# Shaping a nanobody interface on the ribonuclease P protein

An exposed β-sheet flanked by basic side chains poses a mixed chemical problem. A binder must cover its nonpolar surface while accommodating backbone edges, tyrosine hydroxyls and nearby positive charges. The site examined here lies on the protein component of ribonuclease P from a Bacillota bacterium, and the binder is a nanobody. All structures and binding effects come from computation, and none has been tested by experiment.

Target sequence: MRKEERLTKRADFSAVYQNGKSLADRYLVLYYFPRPIEGVKVGISVSRKVAGSVGRNRLKRLVREAWRAQSHRVISGYHLIVIVRVAGRNATYAQIVRSLEKLTKKAGLFCNESIIS

Starting nanobody: EVQLVESGGGLVQAGDSLRLSCTASGRTDDIIHMAWFRQAPGKEREFVSVINIFIGRTDYADSVRGRFSISADSAKNTVYLQMNSLKPEDTAVYYCAVDSSGPRRSIRRISDVTHWGQGTQVTVSS

Both chains are numbered sequentially, without an antibody numbering scheme. Every replacement is made in the nanobody and compared with the current lead, initially the starting design.

## Trial 1: D30I

D30I puts a nonpolar side chain in CDR1, where the aspartate only grazes target A24. The replacement is predicted to be severely damaging and is discarded. No reliable binding pose emerges, so the cause is uncertain, although the aspartate may matter for loop shape or for its charge.

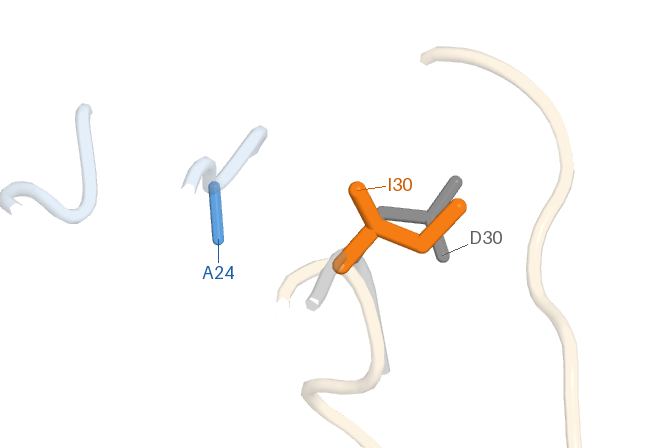
D30I near target A24, with the old side chain in gray, the new one in orange and target residues in blue. Only one of the repeated predictions is pictured each time, with dashes for its possible hydrogen bonds; some don't hold up in repeat predictions, and the text doesn't count them.

## Trial 2: D29K

D29K reverses the charge of a CDR1 residue that rests against target R26 and forms a backbone-mediated hydrogen bond with R85. This variant is a far poorer predicted binder, and the starting design remains the current lead. The model cannot place it confidently, but repulsion between lysine and the two arginines is a plausible explanation.

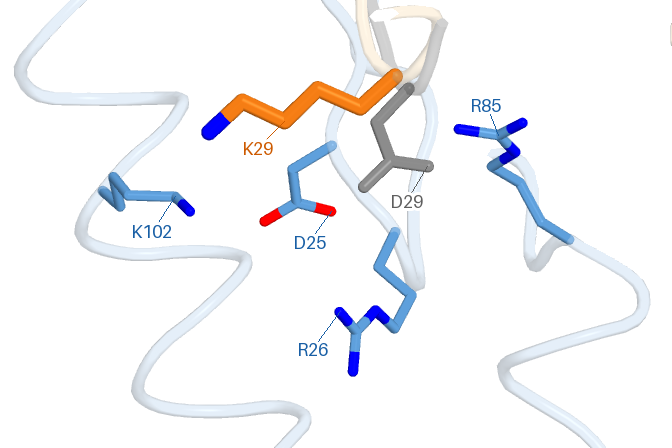
D29K laid onto the earlier design's pose, with target D25, R26, R85 and K102.

## Trial 3: S101G

S101G removes a CDR3 side chain that has no persistent target contact. The change is predicted to be advantageous and becomes the current lead. Glycine brushes target K106, while nanobody R57 gains contact with target Q18. Greater backbone freedom may let the loop settle more favorably.

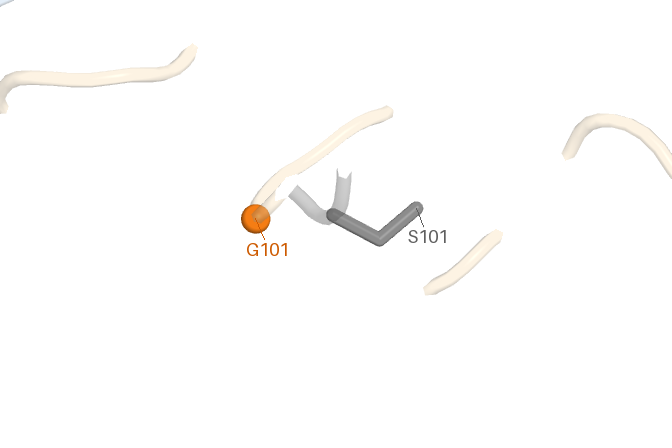
S101G, with no target residue close enough to be drawn.

## Trial 4: D30Q

D30Q substitutes a neutral polar side chain for the aspartate that lightly touches target A24. The result is a poorer predicted binder, so D30 stays. Glutamine makes only glancing contact with target A24 and K106. Both replacements tried here remove a negative charge, which suggests that it helps near this basic target even without a direct salt bridge.

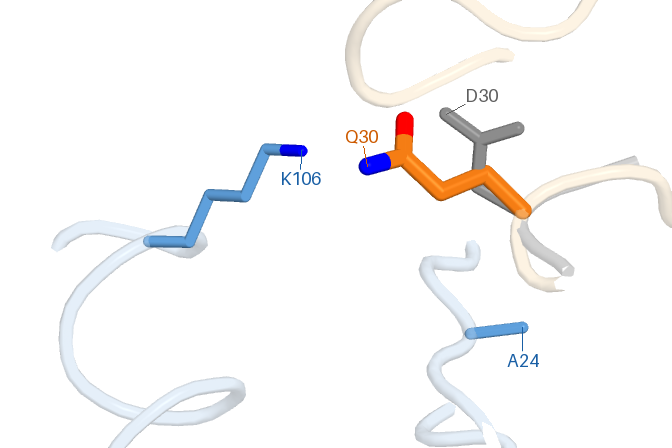
D30Q with target A24 and K106.

## Trial 5: F54I

F54I exchanges an aromatic ring in CDR2, lying against target V29 and R85, for a branched aliphatic group. The variant is a far better predicted binder and takes over as the current lead. Isoleucine retains target V29 and engages I83 instead of R85, while nanobody R57 loosens its contact with target Q18. The compact side chain probably fits the nonpolar patch of the sheet more closely than the ring does.

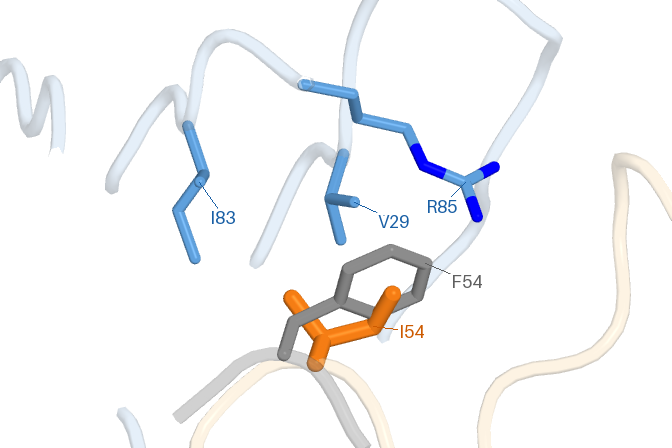
F54I with target V29, I83 and R85.

## Trial 6: I32V

I32V shortens a CDR1 side chain that covers target S22, L23 and A24. Predicted to be damaging, it is not retained. Valine only skims target S22, A24 and Y31. In CDR3, P103 loses contact with target Y32, and R104 loses one of its hydrogen bonds to target S22. The extra carbon of isoleucine may help seat both loops along this strand.

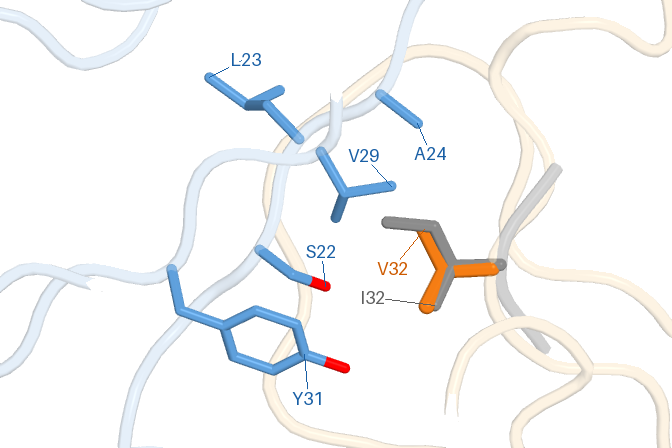
I32V with target S22, L23, A24, V29 and Y31.

## Trial 7: R57L

R57L removes a positive charge from CDR2, where arginine now makes faint contacts with target S14, Y17 and Q18. The replacement is predicted to be tolerated, but offers no gain and is left aside. Leucine keeps only a light touch on target Y17, suggesting that the arginine's other contacts contribute little.

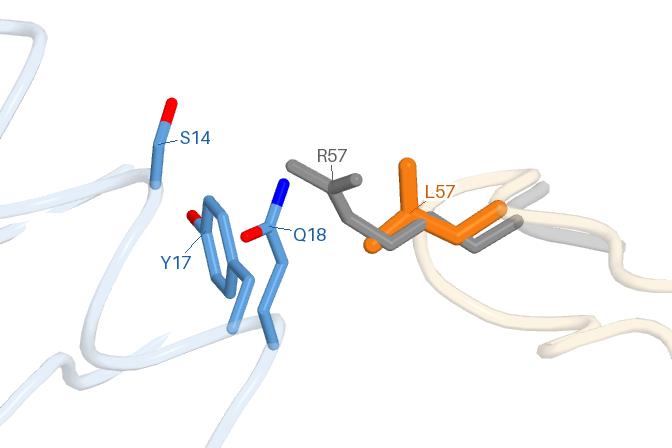
R57L with target S14, Y17 and Q18.

## Trial 8: N52D

N52D converts an amide to a carboxylate at the CDR2 position that hydrogen-bonds to target Y31. This yields a better predicted binder, which is carried forward. Aspartate preserves the bond and also lies closely against the tyrosine. Nanobody I32 now reaches target V29, and the G101 backbone bonds to target K106. A carboxylate is a strong acceptor for a phenolic hydroxyl, and its charge probably suits the basic surroundings.

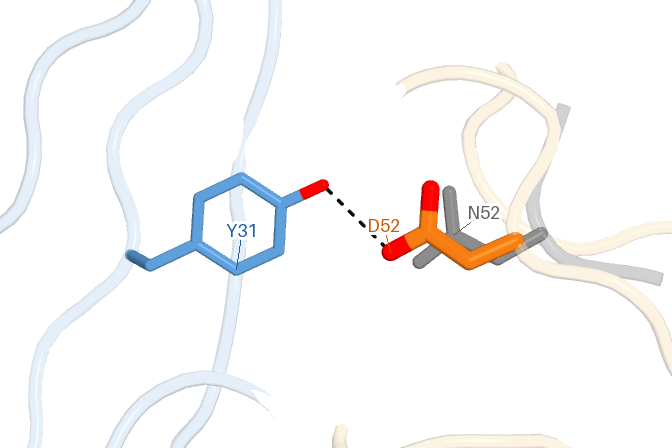
N52D with target Y31.

## Trial 9: P103W

P103W introduces a large aromatic group in CDR3, where proline nestles against target L23 and Y32. The predicted effect is damaging, and proline is kept. Tryptophan contacts target L23 and K106 but gives up Y32, and the bond from nanobody G101 to K106 disappears. Added bulk, or the loss of proline's backbone constraint, may disturb the loop.

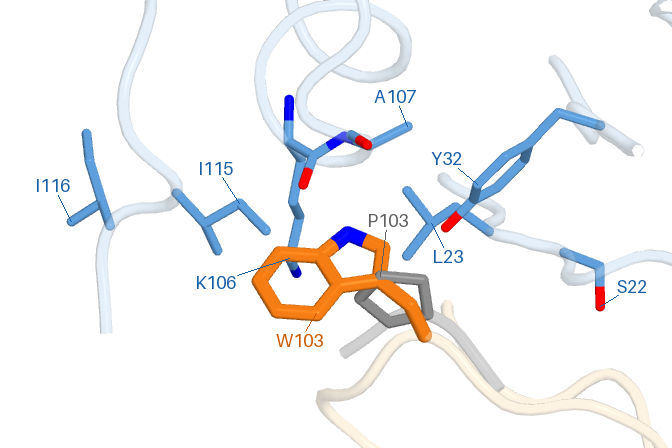
P103W with nearby target residues including L23, Y32 and K106.

## Trial 10: I54L

I54L moves the branch point of the side chain that sits against target V29 and I83. Despite its identical composition, the variant is a far poorer predicted binder and is dropped. Leucine holds V29 but loses I83. The contact of nanobody I32 with target V29 and the bond from G101 to target K106 also vanish, outweighing any relief as nanobody R105 parts from the like charge of target K21. Shape appears to matter here beyond hydrophobicity.

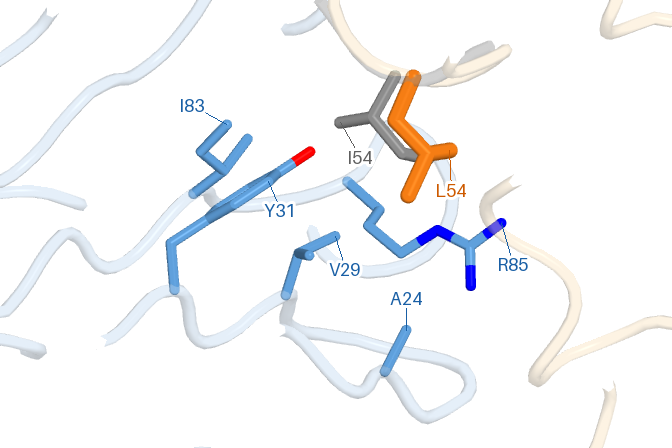
I54L with target A24, V29, Y31, I83 and R85.

## Trial 11: I55F

I55F enlarges a CDR2 residue that contacts both target Y17 and Y31. The change is predicted to be strongly damaging, leaving the current lead in place. Phenylalanine retains only Y17, and nanobody I32 loses target V29, although R57 moves against target Q18. The ring probably cannot fit beside both tyrosines without shifting its neighbors.

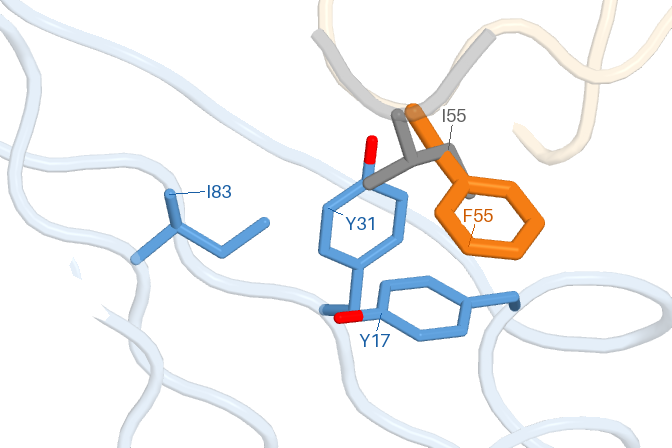
I55F with target Y17, Y31 and I83.

## Trial 12: I32V

I32V is now made in the lead containing D52, where isoleucine spans target S22, L23, A24 and V29. Here it is predicted to be tolerated, without displacing the current lead. Valine keeps only S22, and the like-charge approach of nanobody R105 to target K21 is lost. That relief, or anchoring by D52, might offset the reduced packing. The contrast with trial 6 suggests that a replacement's cost depends on its background.

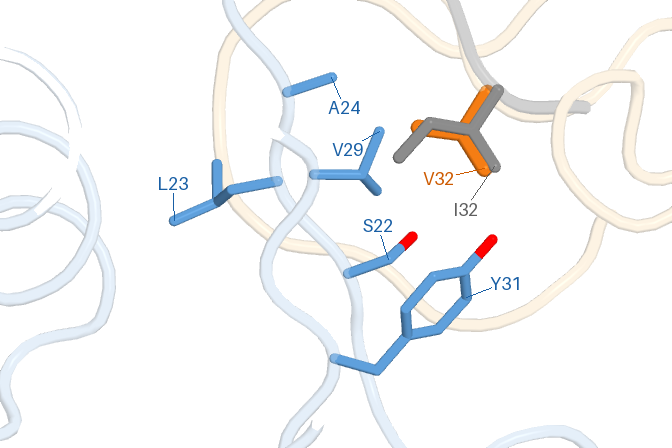
I32V with target S22, L23, A24, V29 and Y31.

## Trial 13: R57I

R57I replaces an arginine that now lies against target Y17 and hydrogen-bonds to Q18. Predicted binding is essentially unchanged, and arginine stays. Isoleucine maintains the Y17 contact without the Q18 bond, and nanobody G101 loses its bond to target K106. As with leucine, some nonpolar contact with the tyrosine seems sufficient.

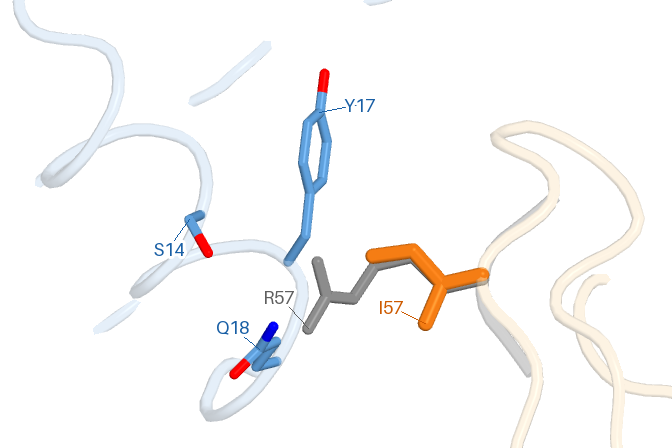
R57I with target S14, Y17 and Q18.

## Trial 14: R104K

R104K exchanges basic side chains at a CDR3 position whose main chain hydrogen-bonds to that of target S22. The replacement is predicted to be neutral and is not adopted. Lysine makes the same bond, as expected for an interaction that needs no side-chain atoms.

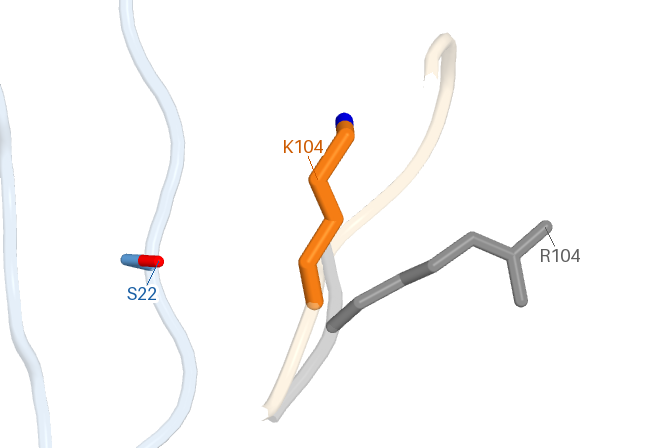
R104K with target S22.

## Trial 15: I54S

I54S places a small polar residue where isoleucine covers target V29 and I83. A poorer predicted binder results, and isoleucine is retained. Serine forms a hydrogen bond to target Y31 but abandons both nonpolar contacts. The penalty is milder than with leucine, perhaps because the new bond partly compensates or because a small residue is easier to accommodate than a misshapen one.

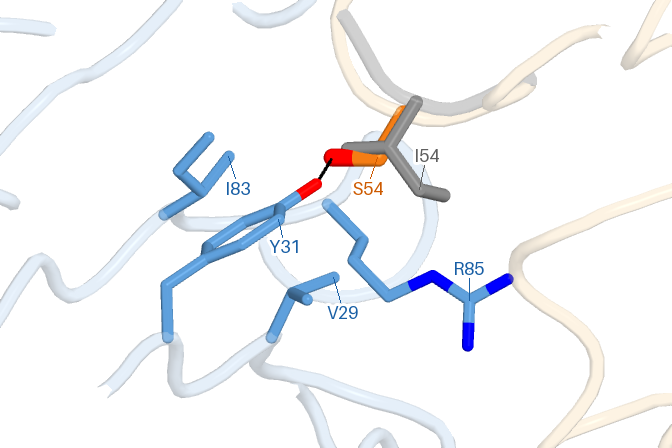
I54S with target V29, Y31, I83 and R85.

## The resulting design

The best design overall carries N52D+F54I+S101G. It is a far better predicted binder than the starting nanobody, and its interface is modeled with confidence.

Final nanobody: EVQLVESGGGLVQAGDSLRLSCTASGRTDDIIHMAWFRQAPGKEREFVSVIDIIIGRTDYADSVRGRFSISADSAKNTVYLQMNSLKPEDTAVYYCAVDSGGPRRSIRRISDVTHWGQGTQVTVSS

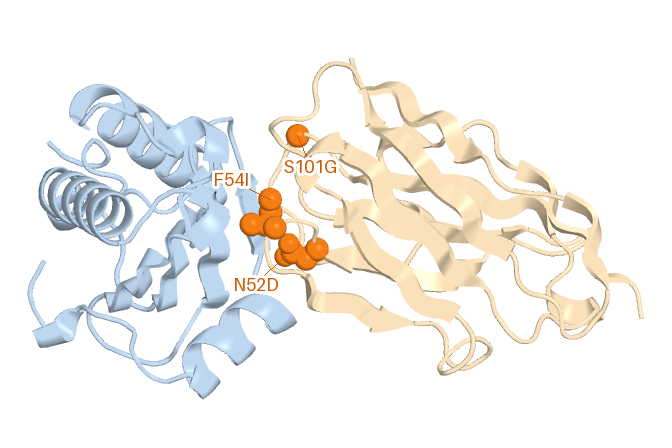
The final complex, with the target in pale blue, the nanobody in pale orange and side chains that differ from the start as orange spheres.

## What the target asks of a binder

The predictions favor a closely fitted CDR2, with isoleucine at 54 against target V29 and I83, isoleucine at 55 against target Y17 and Y31, and aspartate at 52 hydrogen-bonded to Y31. In CDR1, they favor aspartate at 29, beside target R26 and R85, and at 30. Isoleucine at 32 covers the target's S22–A24 strand, although valine is tolerated once D52 is present.

In CDR3, the models prefer glycine at 101 near target K106 and proline at 103 against target L23 and Y32. Position 104 bonds to target S22 through its backbone and accepts either arginine or lysine, while R105 bonds to the target N19 backbone and was not varied. Position 57 in CDR2 is also permissive, accepting arginine, leucine or isoleucine.

The predictions argue against a positive charge at 29, loss of the aspartate at 30, bulky aromatics at 54, 55 or 103, and leucine or serine at 54.